The target was the large ribosomal subunit protein eL22 from Euteleostomi.

Target sequence: PDSCNDTCTCLLLLEQFLQERIKVNGKAGNLGGGVVSIERSKSKIAVNSEVPFSKRYLKYLTKKYLKKNNLRDWLRVVANTKESYELRYFQINQDEEEEEDED

Starting binder sequence: SREDWLQALREMIQNFYGNLSAKEIDRLVAEAANDIVRILLNEDLSRSDKKRLLERVLERVLRNVEGFSFSNVEEIADFLVDEAEN

A model of the two together, with the target as the first chain:
């Protein structure tokens, strides 16, 4: 499995980054003592929260991760609710598209 | 835009200070709004200068809020600069 290994490694590092950087009530490193949970699969990361959690903040953190690691991949943050998000990598070899859409 | 930046600030304060009511958050955002927008619109400032100035504004506005910390102010300022760059 060629492309899965690269994606799996990127998601593993992203999961670790989020576990270290997500702040709940201003405190990082413990996901609010369990208020936020992060589950990684081979193709995506699910972020679930017991309290409303900002999509903008999650996007901010993922952009920091991508820039810090010099990645050209695209991450899409999809909100299921105000408390549940999915992050997926897309293979983008160019500096195209923004996440900015109408509506 | 001004409205997008202020909404982003509102969301960050809510995320970092989950015990604040929406009314309290709106008051804090309104107190900081003009200074934040002025700083973010100033094309003569470098990113690090914008961040430092935003930290000063946010410190002034948030210093009396329970759970205040400079580390959180730094992250909110960094977030706002990133929002303005997009």
């Amino acid at each position: 499995p060629d492309s899965c290994n690269d994606t799996c490694t990127c998601l593993l590092l992203l999961e670790q980054f989020l576990q270290e950087r997500i702040k709940v009530n201003g405190k990082a490193g413990n996901l609010g003592g369990g208020v936020v949970s992060i589950e990684r699969s081979k193709s995506k990361i699910a972020v679930n929260s017991e309290v409303p959690f900002s999509k903008r903040y999650l996007k901010y953190l993922t952009k920091k991760y991508l820039k810090k690691n010099n990645l050209r991949d695209w991450l899409r943050v999809v909100a299921n609710t105000k408390e549940s998000y999915e992050l997926r990598y897309f293979q983008i070899n160019q500096d195209e598209e923004e996440e900015e859409d109408e509506d | 835009s001004r409205e997008d930046w202020l909404q982003a600030l509102r969301e960050m304060i809510q995320n970092f200070y989950g015990n604040l009511s929406a009314k309290e958050i709106d008051r804090l955002v309104a107190e900081a709004a003009n200074d934040i927008v002025r700083i973010l619109l100033n094309e003569d400032l470098s990113r690090s200068d914008k961040k430092r100035l935003l930290e000063r504004v946010l410190e002034r506005v948030l210093r009396n809020v329970e759970g205040f910390s400079f580390s959180n102010v730094e992250e909110i300022a960094d977030f706002l600069v990133d929002e303005a760059e997009n």

Every structure and outcome described here came from a model's prediction, and none from an experiment.

In the first round, D82→F made for a binder predicted to be about as good as the starting design, which remained the reference, the best design so far. In the binder's fourth helix, D82 had packed on the target's Y60 and formed a salt bridge with its K64. Phenylalanine kept the Y60 contact and leaned on K63, apparently an even trade of charge pairing for packing.

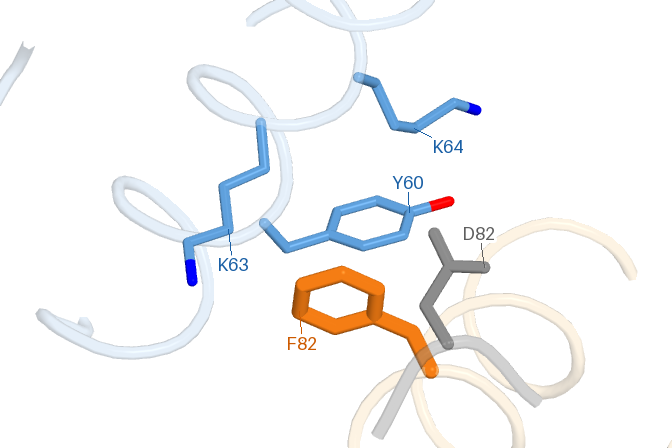
D82→F is shown with the target's Y60, K63 and K64, with the old side chain gray, the new one orange and target residues blue. The close-ups each come from a single predicted structure, whose polar contacts are dashed; the discussion ignores those that don't recur across predictions.

For the D4→E/E11→Q/M12→E variant, predicted affinity declined sharply. No reliable bound structure emerged, so only the old contacts offered clues. In the first helix, D4 had grazed the target's R56, E11 had formed a salt bridge with R56 and a hydrogen bond with S54, and M12 had rested on Y57. Losing the charge pair and putting an acid against an aromatic ring were both plausible costs.

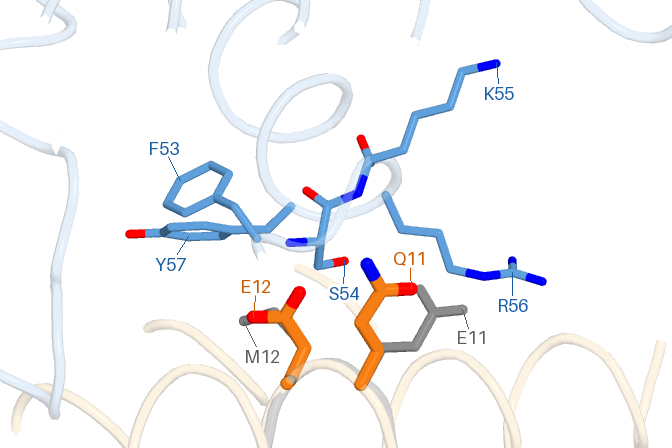
E11→Q/M12→E is overlaid on the reference's pose, near the target's S54, R56 and Y57.

It was through A8→G/N72→D/E75→W that the binder was next modified, and its modelled affinity fell. Position 8 still only brushed the target's R56. D72 gained a salt bridge with the target's K23 but gave up asparagine's contacts with G26. W75 lost glutamate's bridge to K23 and spread over R21, Y60, L61 and K64, while the binder's D78 and D82 stopped packing on Y60. The bulky ring may have crowded its neighbours.

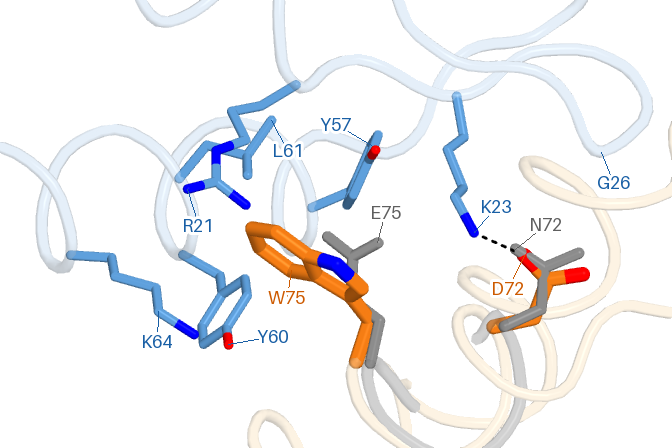
N72→D/E75→W is shown with target residues including K23, G26 and Y60.

It seemed that E11→P/F16→L/D78→E left predicted affinity far lower. The complex could not be modelled with confidence. The binder's F16 had lain against the target's K23 and Y57, and D78 had engaged Y60 and K64. Proline removed the charge at position 11 and tends to disrupt helices, making it a suspect, though an unproven one.

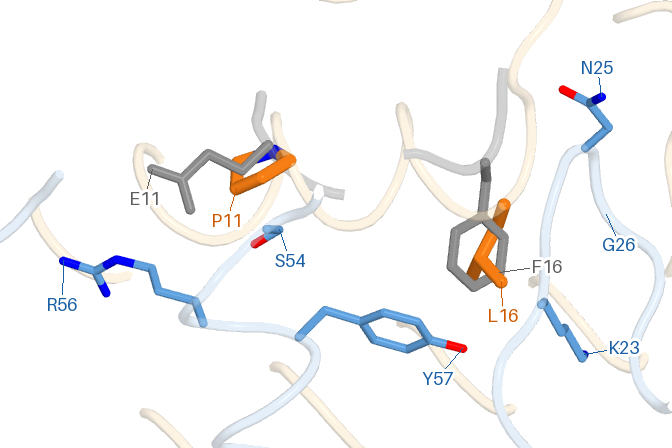
E11→P/F16→L is shown with target residues including K23, S54, R56 and Y57.

Against the target, Q7→Y/E11→V made for a worse binder in the prediction. Y7 packed on the target's R56, which glutamine had hardly reached. V11 touched S54 but could form neither glutamate's hydrogen bond nor its salt bridge, and the added packing apparently did not compensate.

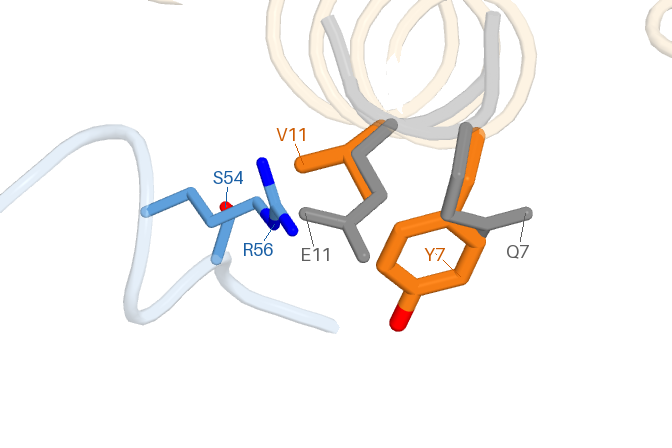
Q7→Y/E11→V is shown with the target's S54 and R56.

For the M12→E/E83→M variant, computed affinity dropped steeply. Again no trustworthy complex formed. The mutations put a charge where methionine had met the target's Y57 and removed the acid that had paired with its R56. Both variants carrying M12→E had now fared badly, although neither tested it alone.

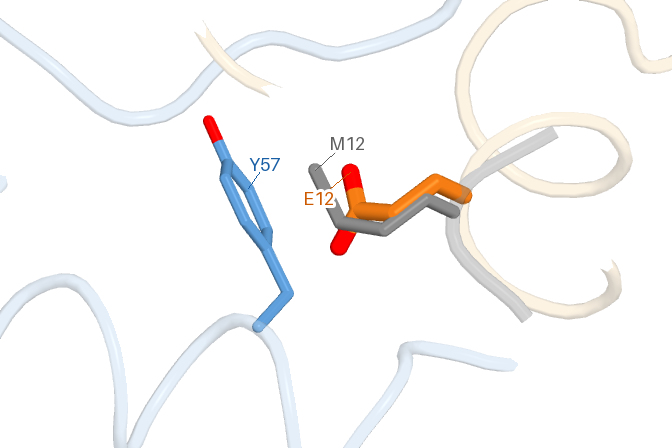
M12→E is overlaid on the reference's pose, beside the target's Y57.

The binder was then modified through F16→M/D44→S/D82→F, and its predicted affinity rose. M16 kept the packing on the target's K23 and the backbone hydrogen bond with G26, but lost Y57. Loop position 44 made no lasting target contact before or after, and F82 again lay on Y60 and K63. D82→F alone had been neutral, and the contacts did not explain the gain. This variant became the reference.

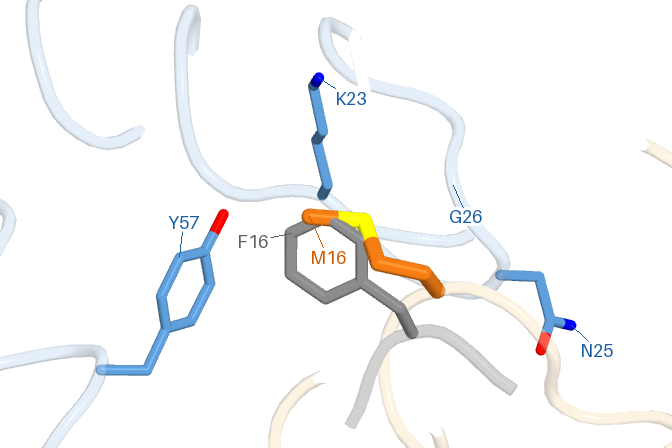
F16→M is shown with the target's K23, N25, G26 and Y57.

It appeared that D4→Q/Q7→L left expected affinity about where it was. Both first-helix positions had only skimmed the target's R56. Now Q4 hydrogen-bonded to it and L7 packed against it, yet these added contacts brought no clear benefit, and the reference stayed.

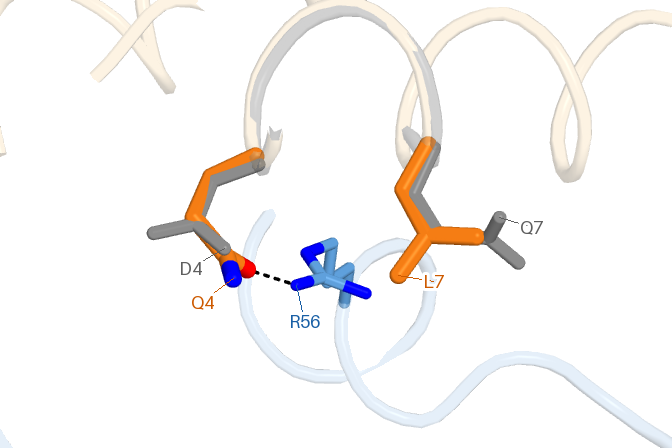
D4→Q/Q7→L is shown with the target's R56.

Against the target, E11→R/E75→L made for a much worse predicted binder. Its placement was too uncertain to read. The two glutamates had paired with the target's R56 and K23, respectively. Removing both and bringing an arginine near R56 probably suited this positively charged surface poorly.

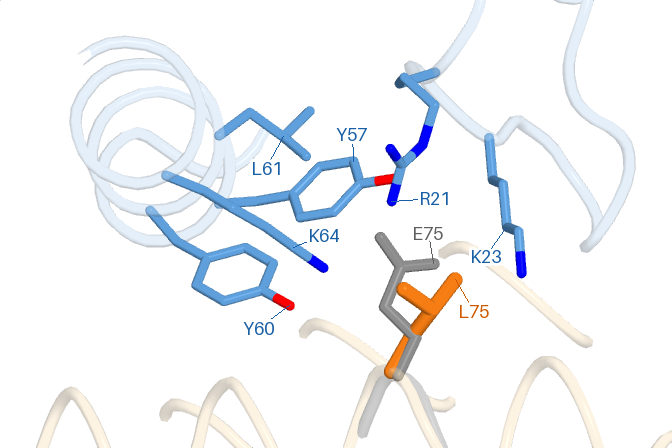
E75→L is overlaid on the reference's pose, among target residues including K23 and Y60.

For the N15→R variant, modelled affinity declined. In the binder's first helix, N15 had hydrogen-bonded to the backbone of the target's K23. Arginine merely packed on K23, and although its own backbone gained a bond to G26, the binder's N72 lost one there. A long, positive side chain seemed a poor replacement for the amide.

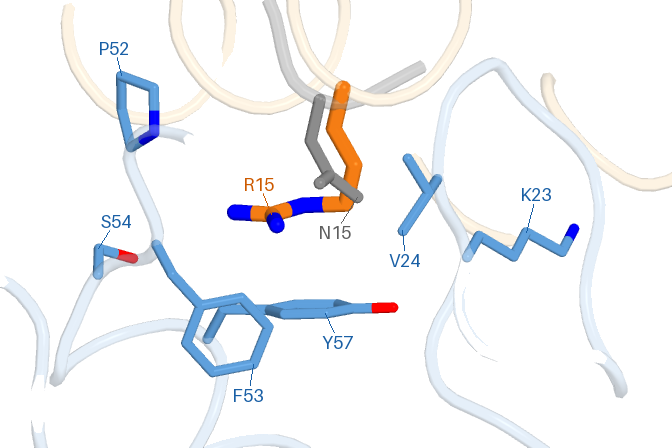
N15→R is shown with target residues including K23, F53, S54 and Y57.

With N72→M/E83→V, the binder was modified in its fourth helix, and its computed affinity fell. M72 still packed on the target's G26 but lost the hydrogen bonds to K23 and the G26 backbone. V83 gave up the salt bridge with R56 and found no stable partner. New contacts elsewhere with R56 and Y57 apparently could not offset these polar losses.

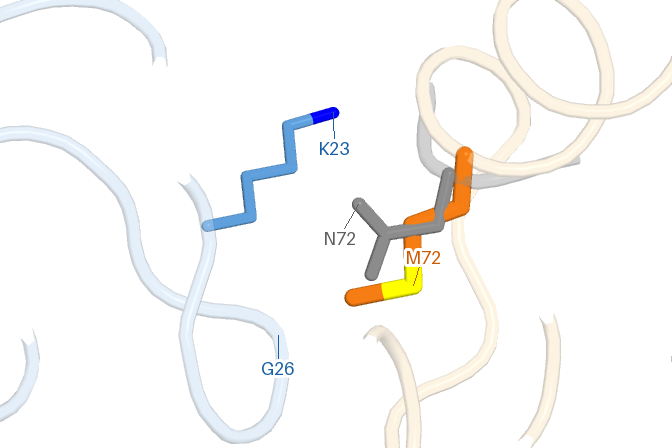
N72→M is shown with the target's K23 and G26.

It seemed that E11→L left predicted affinity lower. Leucine scarcely reached the target's S54 and R56, which glutamate had held by a hydrogen bond and a salt bridge. This single mutation supported what the combinations had suggested: the acid at position 11 mattered.

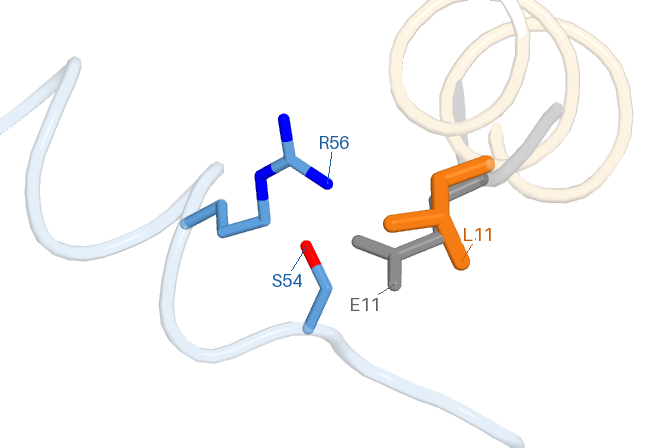
E11→L is shown with the target's S54 and R56.

Against the target, N15→Q made for a better binder in the model. Glutamine kept the hydrogen bond to the target's K23 backbone and the packing on Y57. It also reached the S54 backbone and F53, as asparagine had in the starting design, while the binder's Q14 settled on P52. Unlike arginine, it offered extra length with a neutral amide, which likely helped it span both target loops. The variant became the reference.

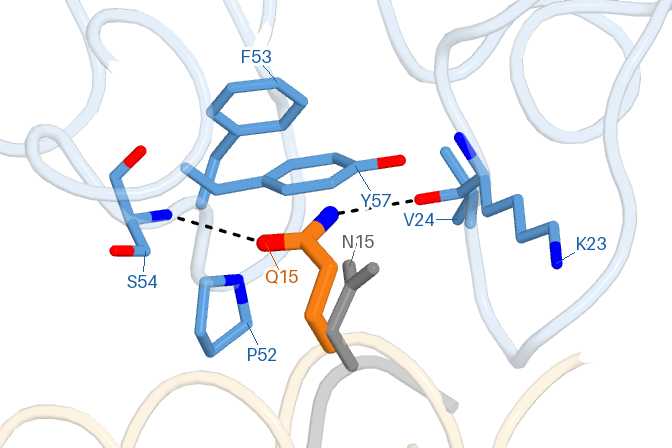
N15→Q is shown with target residues including K23, F53, S54 and Y57.

For the Q14→P/M16→L/N72→Q variant, predicted affinity declined steeply. P14 lost touch with the target's P52, L16 stopped packing on G26, and Q72 kept only its bond to the G26 backbone, letting go of K23. The binder's E11, Q15 and E75 also lost contacts. Proline may have distorted the first helix, but the three effects could not be separated.

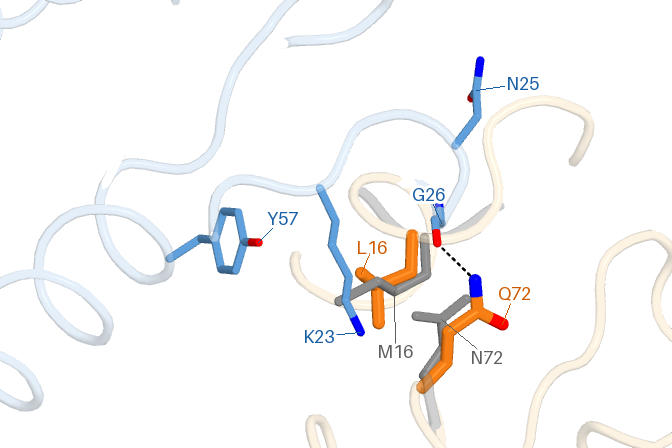
M16→L/N72→Q is shown with the target's K23, N25, G26 and Y57.

It was through M16→K that the binder was next modified, and its expected affinity fell sharply. Lysine gained a hydrogen bond to the target's Y57 but no longer packed on G26. The binder's Q15 and G18 lost their backbone bonds to N25, and Q14 left P52. A positive charge against the target's K23 probably unsettled this whole patch.

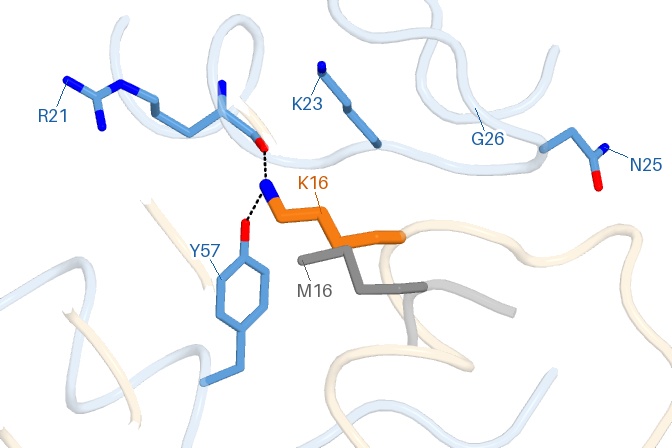
M16→K is shown with target residues including K23, N25, G26 and Y57.

It appeared that M12→I/D78→L left predicted affinity higher. I12 packed on the target's Y57 as methionine had, and the binder's M16 and F79 joined it there. L78 only grazed Y60, giving up aspartate's hydrogen bond to it and the salt bridge with K64. Closer nonpolar packing around Y57 may have outweighed those losses, though neither mutation was tested alone. This variant became the reference.

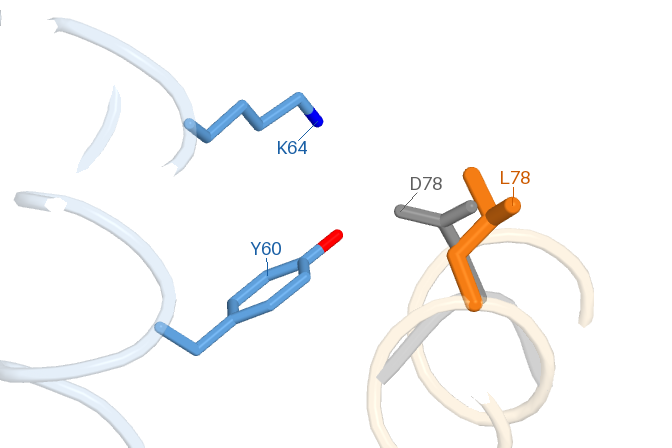
D78→L is shown with the target's Y60 and K64.

That design, carrying M12→I/N15→Q/F16→M/D44→S/D78→L/D82→F, was the best overall. It was predicted to bind far better than the starting design, with a confidently modelled interface.

Final binder sequence: SREDWLQALREIIQQMYGNLSAKEIDRLVAEAANDIVRILLNESLSRSDKKRLLERVLERVLRNVEGFSFSNVEEIALFLVFEAEN

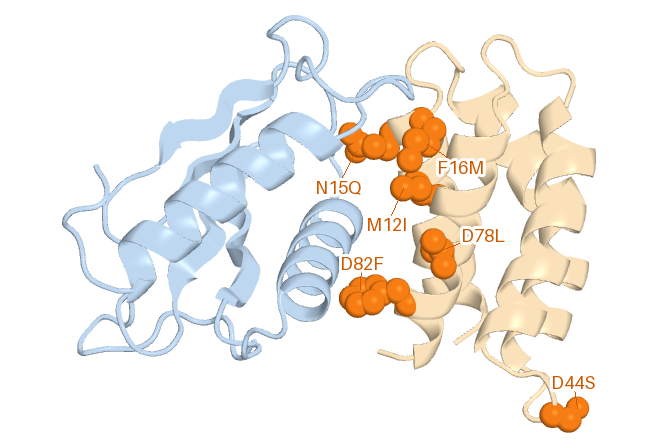
The final complex is shown with the target pale blue, the binder pale orange and the side chains that differ from the start as orange spheres.

The predictions favored an interface carried by the binder's first and fourth helices. Acids suited the target's positive charges, with the binder's E11 and E83 facing R56 and its E75 facing K23, and the evidence was clearest for E11. The acids facing the target's K64, at binder positions 78 and 82, proved dispensable. Neutral amides suited the target's loops: glutamine at position 15 bonded to the K23 and S54 backbones, and asparagine at 72 to K23 and G26. Nonpolar side chains suited its tyrosines, with the binder's I12, M16 and F79 around Y57, and F79 and F82 on Y60.

The predictions argued against positive charge at binder positions 15 and 16, and against replacing E11. From combined mutations only, they also disfavored an acid at 12, proline in the first helix, and giving up N72, E75 or E83.